Researcher: The binder covers a patch of strand, loop and helix on a dinitrogenase iron-molybdenum cofactor protein from the Terrabacteria group.

The target is: MRYAIAANGSDVAPHFGRCERYVIVDIANGAEVAREELANPGHEPGLLPRLLNEEGVAYVVAGGAGPRAVNLLAEMNMGIFVGISGSIDEAIERIIKGELEPGESTCEH

The starting antibody Fv, numbered sequentially along each chain, is: VH: EVKLQESGGGLVQPGGSLKLSCATSGFDFSFYAMYWVRQTPEKRLEWVAYIRGVGSSSYYPDTVKGRFTISRDNAKNTLYLQMSRLKSEDTAMYYCARRNKNLALDYWGQGTTVTVSS VL: DIVLTQSPSSLSASLGDTITITCHASQNIYYLLSWYQQKPGNIPKLLIYKASDLHTGVPSRFSGSGSGTGFTLTISSLQPEDIATYYCQQYLSRPRTFGGGTKLEIK

The two are predicted to dock like this:
Amino acid sequence: MRYAIAANGSDVAPHFGRCERYVIVDIANGAEVAREELANPGHEPGLLPRLLNEEGVAYVVAGGAGPRAVNLLAEMNMGIFVGISGSIDEAIERIIKGELEPGESTCEH
Amino acid sequence: EVKLQESGGGLVQPGGSLKLSCATSGFDFSFYAMYWVRQTPEKRLEWVAYIRGVGSSSYYPDTVKGRFTISRDNAKNTLYLQMSRLKSEDTAMYYCARRNKNLALDYWGQGTTVTVSS
Amino acid sequence: DIVLTQSPSSLSASLGDTITITCHASQNIYYLLSWYQQKPGNIPKLLIYKASDLHTGVPSRFSGSGSGTGFTLTISSLQPEDIATYYCQQYLSRPRTFGGGTKLEIK
């Protein structure tokens, strides 16, 4: 299962589309089996969902996302976990344990 | 210093097979997606295969799908391209290339020539 | 498949000139376009990514612009070492595709 974690420094970014980069992790058999980092190419309507879909991402992890972004991800069969904060490593650990829970978005409307 | 070195090219009959290798050094190989790109005698550049890290997805254009297999051995820092059922239109210089974080091919090898001829 | 059409296919220019090369995409690729330089007898080298960002070590006389479907590579103050074929490449969608190339000669 492939996840894209929106990232600023060592932490999960508060906004899916306005982060420094994406940490792309593959989780299989209860373990992280691959990790790659992709620079955020910029914030344009439709760009980031399409880019992440081309990378084979199944789920996005961020503090928040706008409703249009959530809808575009869903149209491409990608899920999203919003309301996620803390370190990237903590988020990965929670994904592995099956304990990642969506919360309220940190993005405004 | 990032280095990529292809080998395994040669002259082969139509329907034949070859396995290309790309030895890499100077970077953490398992963290980078890798490409094979070929240059035809007409100087056209064509993407041939793409592979991600350990347990990773691989992708092919329709022109080679089912005939070519990209693989990697991260313990040996080596990328491979297994080519089978070769056709005259597969005649080209074959390059391996590294994809960077900006999705661009920032390092290319020297290439290895594959000639498919009767 | 996203088709990239380069124009012109070849050109000749004098040392010190400024030239432009265009790349047209058959559909919107945002700014996910890179430019490569291939000098005679050599391997391709990355010049520009994200339509306008210079790769490390590329001289500032190279510049890129455009988004959507229309893109331009500009080379100012042409030098003898700029003799090469230039290729655009899109990386929005699979299959990854290249332009047909533009061969630059210095008179």

What does that surface offer?

Modeller: It is largely acidic, with Glu36 and Glu37 on a strand and Glu54 and Glu55 on a helix, although Arg2 and Arg50 add positive charge. Leu38, Pro41, Leu47 and Leu51 provide nonpolar surface. Every structure and binding effect we discuss is computed, not measured.

Researcher: Take heavy-chain arginine 52 to lysine and lysine 101 to tyrosine, with light-chain leucine 92 to alanine and arginine 94 to leucine. The old charged residues pair with the target's Glu36 and Glu55, Glu37, and Glu54 respectively, while Leu92 rests against Arg50. Would this tighten or loosen the grip?

Modeller: Loosen it greatly, by prediction. No reliable bound arrangement emerges. Removing positive charges from an acidic interface may contribute, but no single replacement can be blamed.

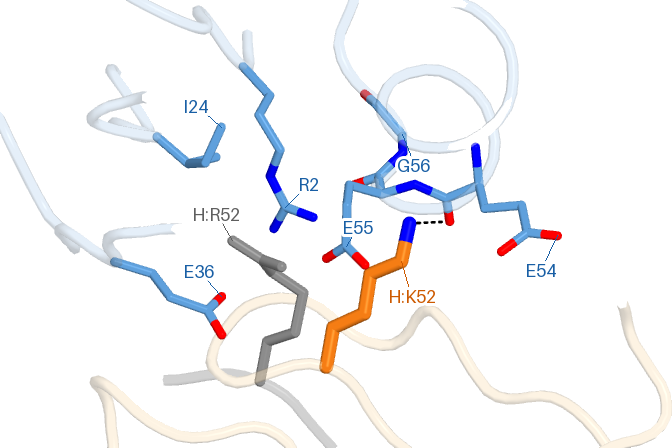
Heavy-chain arginine 52 to lysine near target Arg2, Glu36 and Glu55, with the old side chain gray, the new one orange and target residues blue. Each close-up shows one of several predicted models, with close polar atoms joined by dashes; the description keeps to bonds found in a majority of the models.

Researcher: Try heavy-chain serine 57 to threonine and lysine 101 to threonine, with light-chain lysine 50 to arginine and arginine 96 to serine. The originals touch the target's Arg2, Glu37 and Ala39, Pro41, and Glu54 respectively. What is the consequence?

Modeller: Decline, and the predicted drop is large. The salt bridges to Glu37 and Glu54 from positions 101 and 96 vanish, and heavy-chain Arg99 lets go of Glu36. New hydrogen bonds to Glu36 and Asn40 apparently cannot compensate.

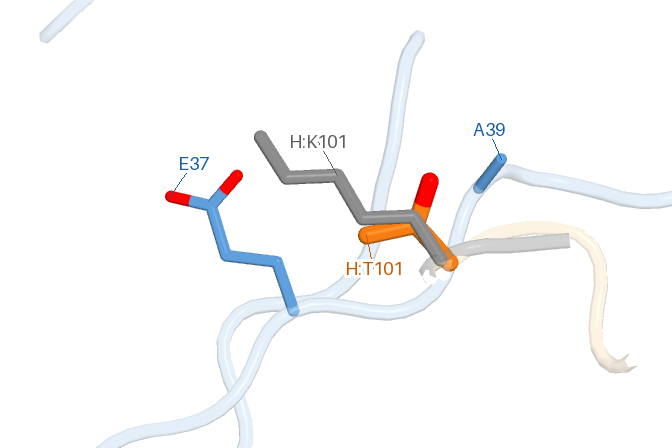
Heavy-chain lysine 101 to threonine beside target Glu37 and Ala39.

Researcher: Before I order heavy-chain phenylalanine 31 to serine, in CDR-H1, does it hurt binding? The ring only grazes the target's Arg35 and Glu36.

Modeller: No, it is predicted to help, and this variant becomes the running best. Serine grazes the same residues, so contacts do not explain the gain. A small polar group may suit this charged edge better.

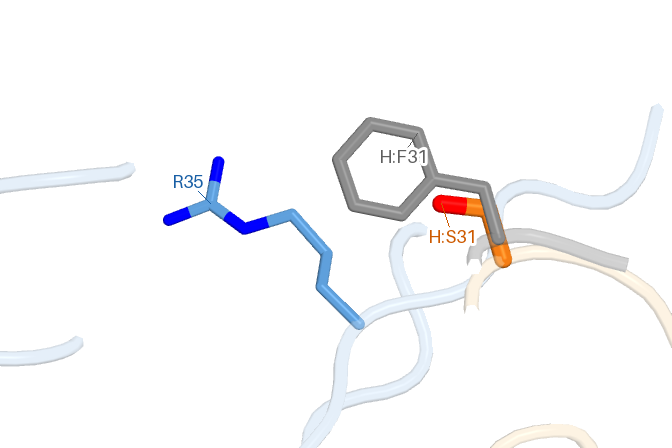
Heavy-chain phenylalanine 31 to serine near target Arg35.

Researcher: Is the binder improved by heavy-chain arginine 99 to tyrosine and leucine 103 to valine, with light-chain tyrosine 30 to phenylalanine and serine 93 to tyrosine? On the target, Arg99 pairs with Glu36 and Glu55, Leu103 meets Leu38 and Leu51, Tyr30 touches Glu44, Pro45 and Leu47, and Ser93 hydrogen-bonds to Arg50.

Modeller: It appears not; predicted binding is far worse, with no trustworthy complex. Tyrosine cannot reproduce Arg99's salt bridges, one plausible cause among several.

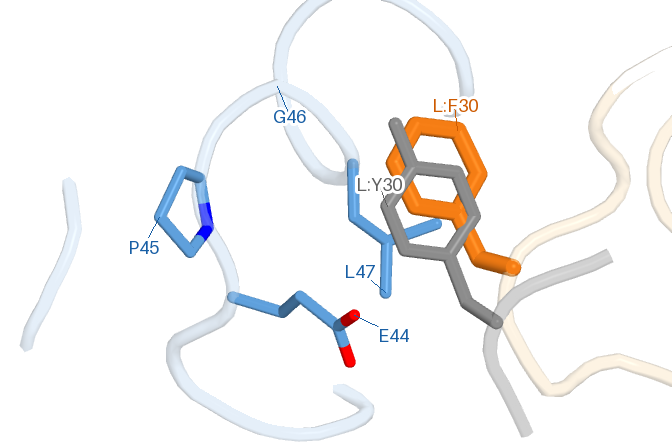
Light-chain tyrosine 30 to phenylalanine near target Glu44, Pro45 and Leu47.

Researcher: Consider heavy-chain lysine 101 to serine, with light-chain leucine 32 to isoleucine and arginine 94 to lysine. Lys101 pairs with the target's Glu37 and bonds to Ala39, Leu32 touches Leu47, and Arg94 holds Glu54. Tighter or looser?

Modeller: Tighter in the model, so all three enter the running best. Ser101 gives up the salt bridge but lies against Glu37 and Leu38, keeping the backbone-to-backbone bond with Ala39. Ile32 still meets Leu47, and Lys94 still holds Glu54. The Glu37 bridge looks dispensable, though the credit cannot be divided.

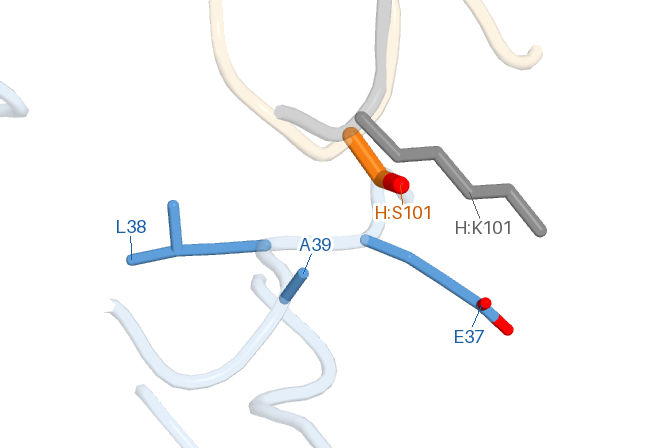
Heavy-chain lysine 101 to serine beside target Glu37, Leu38 and Ala39.

Researcher: How would you sum up the effect of heavy-chain glycine 53 to alanine? This CDR-H2 glycine has no lasting target contact.

Modeller: Essentially none is predicted. The added methyl rests on the target's Glu36, probably too small a contact to matter. Glycine stays.

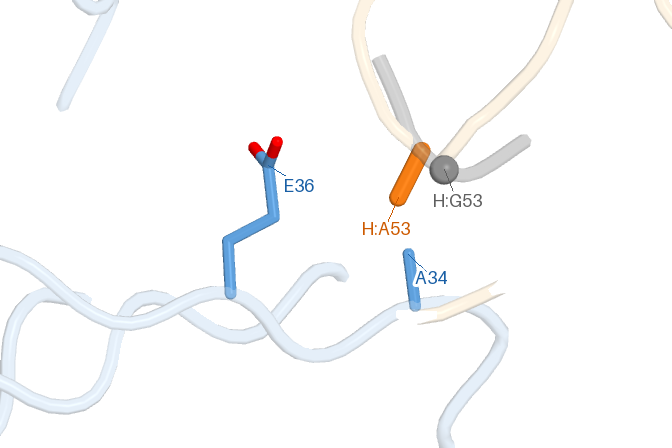
Heavy-chain glycine 53 to alanine near target Ala34 and Glu36.

Researcher: Does binding suffer with heavy-chain arginine 99 to lysine and leucine 103 to isoleucine, plus light-chain tyrosine 31 to serine? Arg99 bridges the target's Glu36 and Glu55, Leu103 touches Leu38, and Tyr31 covers Pro41, Glu44 and Leu47.

Modeller: Yes, severely, the prediction says. Ile103 keeps Leu38 and Ser31 hydrogen-bonds to Glu44, but Lys99 reaches only Glu55, and light-chain Arg96 loses Glu54. Arginine's broad charged head may span glutamates in a way lysine cannot.

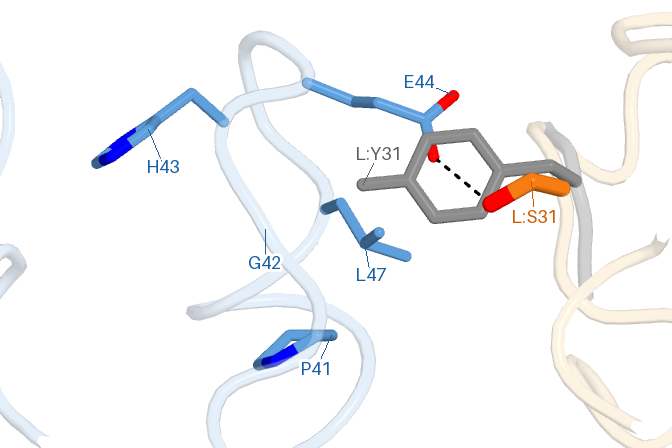
Light-chain tyrosine 31 to serine near target Pro41, Glu44 and Leu47.

Researcher: Is there a gain from heavy-chain valine 54 to proline, with light-chain tyrosine 31 to isoleucine, leucine 92 to phenylalanine and serine 93 to arginine? Val54 touches the target's Val33 and Ala34, Tyr31 lies over Pro41, and the other two meet Arg50.

Modeller: Apparently not; modelled binding falls steeply. Pro54 loses Val33, Ile31 only skims the loop, and Phe92 stays on Arg50. Arg93 loses the hydrogen bond and puts positive charge near Arg50, which may be unfavorable.

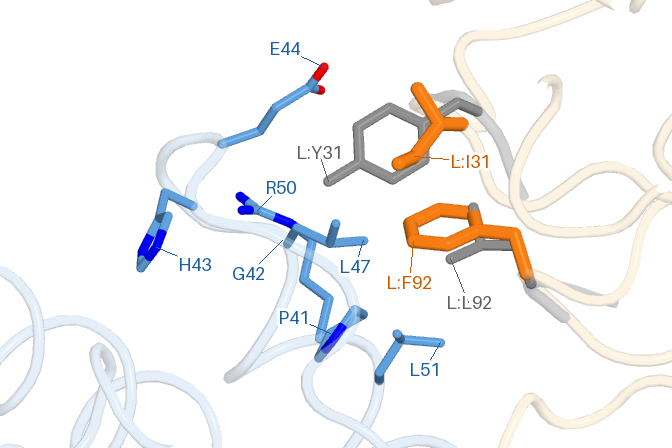
Light-chain tyrosine 31 to isoleucine and leucine 92 to phenylalanine near target Pro41, Leu47, Arg50 and Leu51.

Researcher: What happens to the grip with heavy-chain serine 30 to phenylalanine and arginine 52 to glutamate, plus light-chain tyrosine 31 to tryptophan? Ser30 brushes the target's Arg35, Arg52 bridges Glu36 and Glu55 while crowding Arg2, and Tyr31 covers the Pro41 loop.

Modeller: It is predicted to loosen. Glu52 pairs with Arg2 but sits near the like-charged Asp26, Phe30 hardly engages, and Trp31 spreads onto Gly42 and His43. Heavy-chain Ser57 loses Arg2 and Ser101 loses Leu38, so the added bulk may disturb the fit.

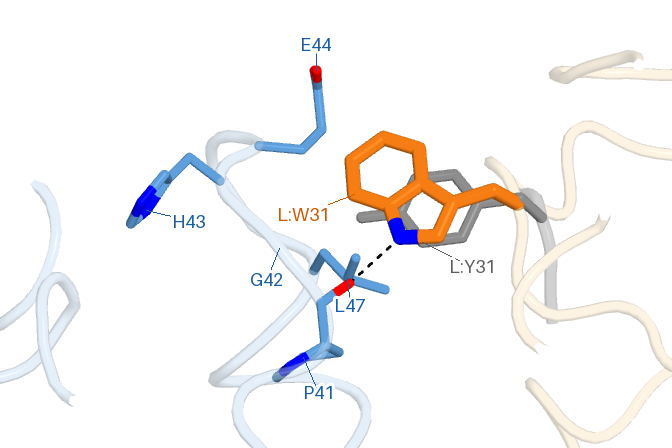
Light-chain tyrosine 31 to tryptophan along target Pro41 to Glu44 and Leu47.

Researcher: Within heavy-chain CDR-H2, take arginine 52 to glutamate, valine 54 to serine, serine 56 to asparagine and serine 57 to glycine. Arg52 has those same partners, Val54 touches the target's Val33 and Ala34, Ser56 has no stable contact, and Ser57 bonds to Arg2. Your verdict?

Modeller: A predicted improvement, and all four join the running best. Glu52 again turns repulsion from Arg2 into a salt bridge, and now Ser54 hydrogen-bonds to Asp26, perhaps easing the nearness of the two acids. Asn56 makes only glancing contact, Gly57 lets go of Arg2, and Gly53's backbone bonds to Glu36. Since Glu52 also appears in the previous variant, the credit belongs to the set.

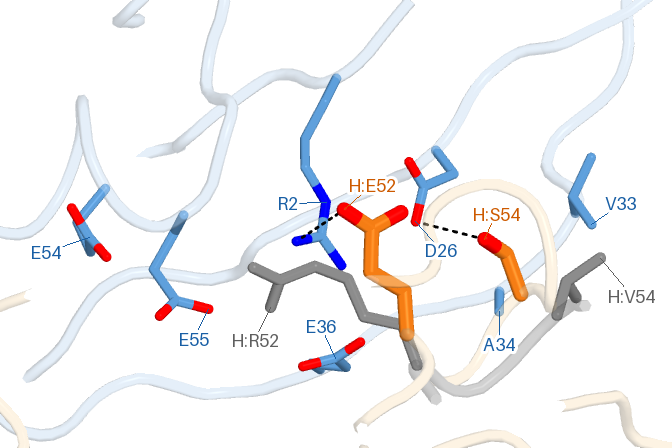
Heavy-chain arginine 52 to glutamate and valine 54 to serine near target Arg2, Asp26, Val33 and Glu36.

Researcher: Would ordering light-chain tyrosine 31 to threonine cost me binding? The CDR-L1 tyrosine bonds to the backbone of the target's Pro41 and also covers Glu44 and Leu47.

Modeller: No, it is predicted to be about neutral, and tyrosine stays. Threonine keeps none of those contacts, suggesting that they contribute little and that this position alone is unlikely to explain the earlier declines.

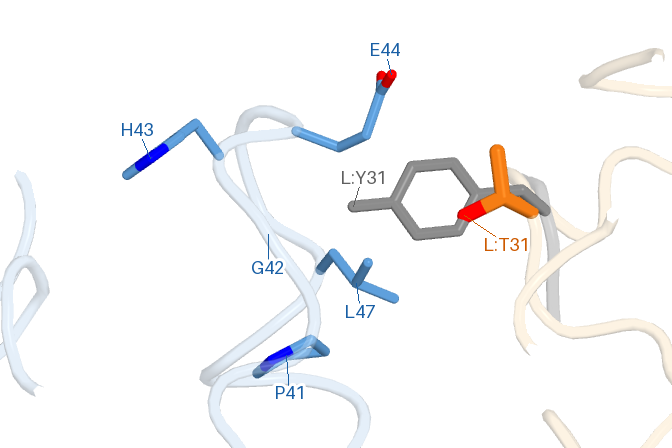
Light-chain tyrosine 31 to threonine near target Pro41, Glu44 and Leu47.

Researcher: Is the binder improved by light-chain tyrosine 91 to lysine? This CDR-L3 residue scarcely reaches the target's Leu51.

Modeller: It appears not; predicted binding hardly changes, so it is not kept. Lysine is equally remote and finds no acidic partner. Heavy-chain Leu103 and light-chain Leu92 gain contact with Leu51, while light-chain Lys50 leaves Pro41.

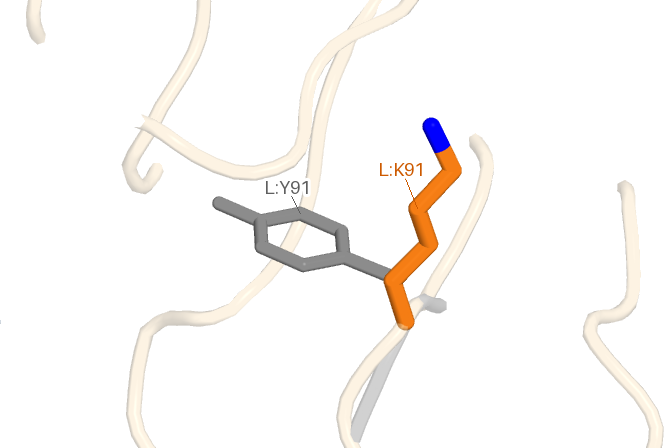
Light-chain tyrosine 91 to lysine, with no target residue close enough to be drawn.

Researcher: Would light-chain arginine 96 to tyrosine tighten or loosen the hold? In the running best, that CDR-L3 arginine bridges the target's Glu54 and Glu55.

Modeller: Loosen it sharply, according to the model. Tyrosine finds no stable contact, and over in the heavy chain Ser54 loses Asp26 and Glu52 stops packing against Arg2. This lone replacement suggests that the charge anchors the wider interface, consistent with the earlier variant carrying serine here.

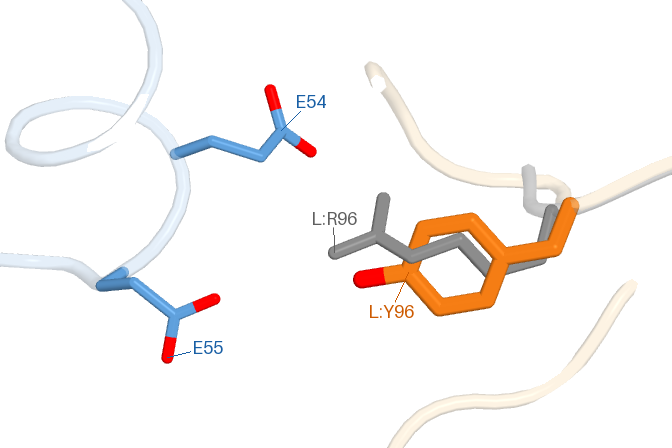
Light-chain arginine 96 to tyrosine beside target Glu54 and Glu55.

Researcher: Give me a word for the effect of light-chain tyrosine 31 to arginine, again replacing the ring over the target's Pro41, Glu44 and Leu47.

Modeller: Negligible, by prediction, so the running best stands. Arginine forms no lasting contact, even with Glu44 nearby, and light-chain Lys50 loses Pro41. As with threonine, the position seems tolerant.

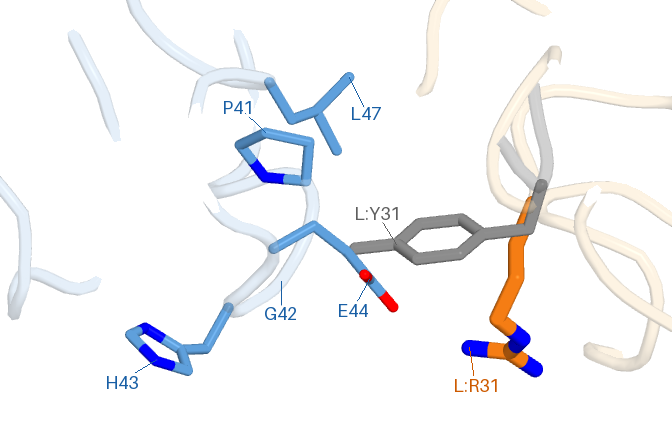
Light-chain tyrosine 31 to arginine near target Pro41, Glu44 and Leu47.

Researcher: Is there harm in heavy-chain serine 31 to asparagine and arginine 99 to tyrosine, with light-chain serine 93 to lysine? Ser31 skims the target's Arg35 and Glu36, Arg99 bridges Glu36 and Glu55, and Ser93 bonds to Arg50.

Modeller: Yes, predicted binding suffers greatly, and no dependable pose appears. Every variant replacing Arg99 fares very poorly, which points to its salt bridges, although it is never changed alone. Lysine near Arg50 could also contribute.

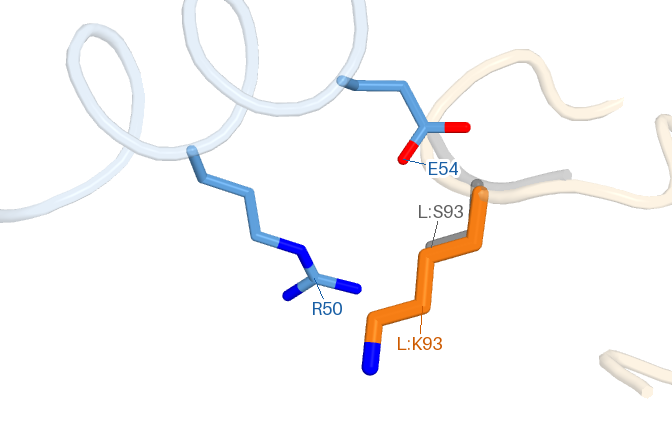
Light-chain serine 93 to lysine near target Arg50 and Glu54, with the variant laid onto the earlier design's pose.

Researcher: Does the heavy chain benefit from alanine 33 to histidine, serine 101 to arginine and leucine 103 to tryptophan? Ala33 brushes the target's Glu36, Ser101 lies along Glu37 to Ala39, and Leu103 touches Leu38.

Modeller: It appears not; computed binding worsens. His33 bonds to Glu36 and Trp103 reaches Ala39, Leu51 and Glu55, but Arg101 loses Leu38 without bridging to Glu37. The CDR-H2 hydrogen bonds to Asp26 and Glu36 also disappear, so the larger side chains may displace that loop.

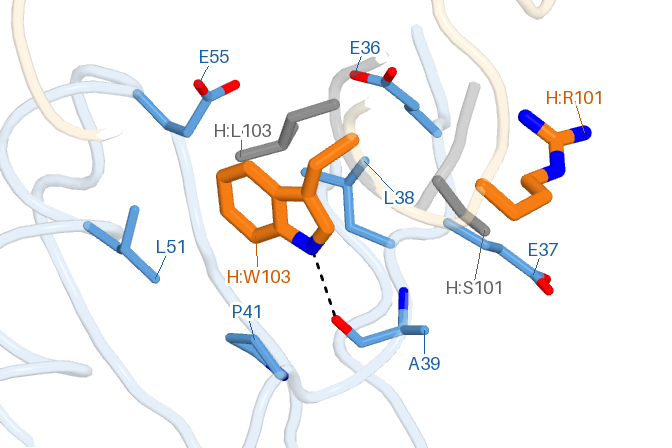
Heavy-chain leucine 103 to tryptophan and serine 101 to arginine near target Glu37, Leu38, Ala39, Leu51 and Glu55.

Researcher: Does light-chain serine 93 to threonine firm up or weaken the grip? The serine hydrogen-bonds to the target's Arg50.

Modeller: Likely neither, the model says, and serine stays. Threonine only brushes Arg50 and Glu54, so that hydrogen bond seems to matter little.

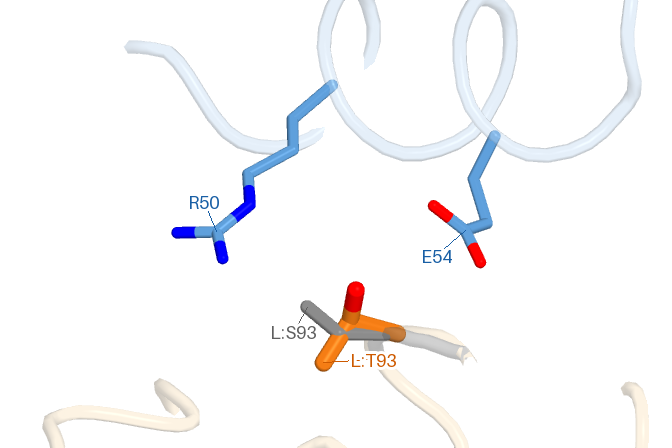
Light-chain serine 93 to threonine near target Arg50 and Glu54.

Researcher: What is your word for heavy-chain leucine 103 to asparagine, with light-chain tyrosine 31 to valine, leucine 92 to serine and lysine 94 to glutamate? The originals meet the target's Leu38, the Pro41 loop, Arg50 and Glu54 respectively.

Modeller: Decline, a steep one by prediction, with no credible complex. Glu94 would face the like-charged Glu54, and two leucines turn polar. Either could be responsible.

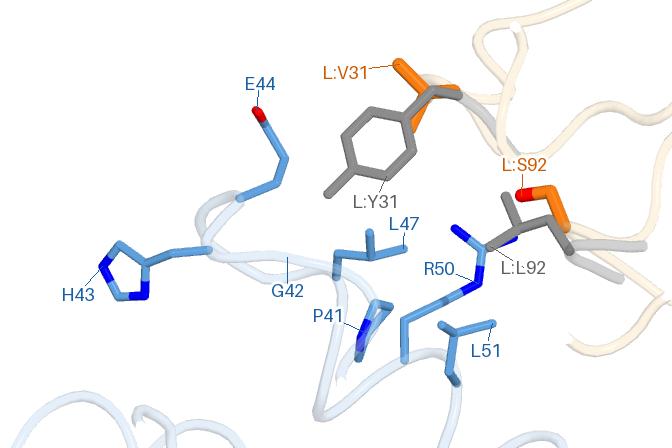
Light-chain tyrosine 31 to valine and leucine 92 to serine near target Pro41, Leu47 and Arg50, with the variant laid onto the earlier design's pose.

Researcher: Which design comes out best overall?

Modeller: The one carrying heavy-chain Ser31, Glu52, Ser54, Asn56, Gly57 and Ser101, with light-chain Ile32 and Lys94. It is predicted to bind far better than the start, and its modelled interface is confident.

Its sequence is: VH: EVKLQESGGGLVQPGGSLKLSCATSGFDFSSYAMYWVRQTPEKRLEWVAYIEGSGNGSYYPDTVKGRFTISRDNAKNTLYLQMSRLKSEDTAMYYCARRNSNLALDYWGQGTTVTVSS VL: DIVLTQSPSSLSASLGDTITITCHASQNIYYILSWYQQKPGNIPKLLIYKASDLHTGVPSRFSGSGSGTGFTLTISSLQPEDIATYYCQQYLSKPRTFGGGTKLEIK

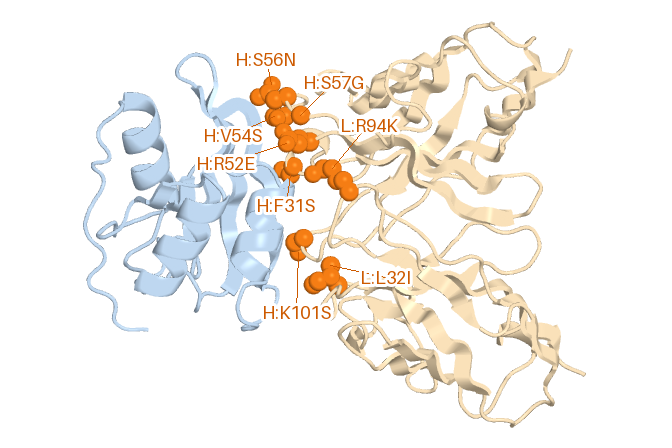
The whole final complex, with the target pale blue, the binder pale orange and side chains that differ from the start as orange spheres.

Researcher: So what does this target want from a binder?

Modeller: The predictions favor positive side chains facing Glu36, Glu54 and Glu55. Light-chain Arg96 has the clearest support, while heavy-chain Arg99 and a basic residue at light-chain 94 are supported only by combined replacements. Near the target's Arg2 and Asp26, they favor heavy-chain Glu52 with Ser54, Asn56 and Gly57 as a set. Serine suits heavy-chain 31, and also 101, where the backbone bonds to Ala39. Midsized nonpolar residues at heavy-chain 103 and light-chain 32 cover Leu38, Leu47 and Leu51.

Light-chain 31 and 91 tolerate the single replacements tried, as does 93 with threonine. The predictions argue against removing or reversing the charges that face the central glutamates, and against adding bulk for extra contact at the expense of the existing fit.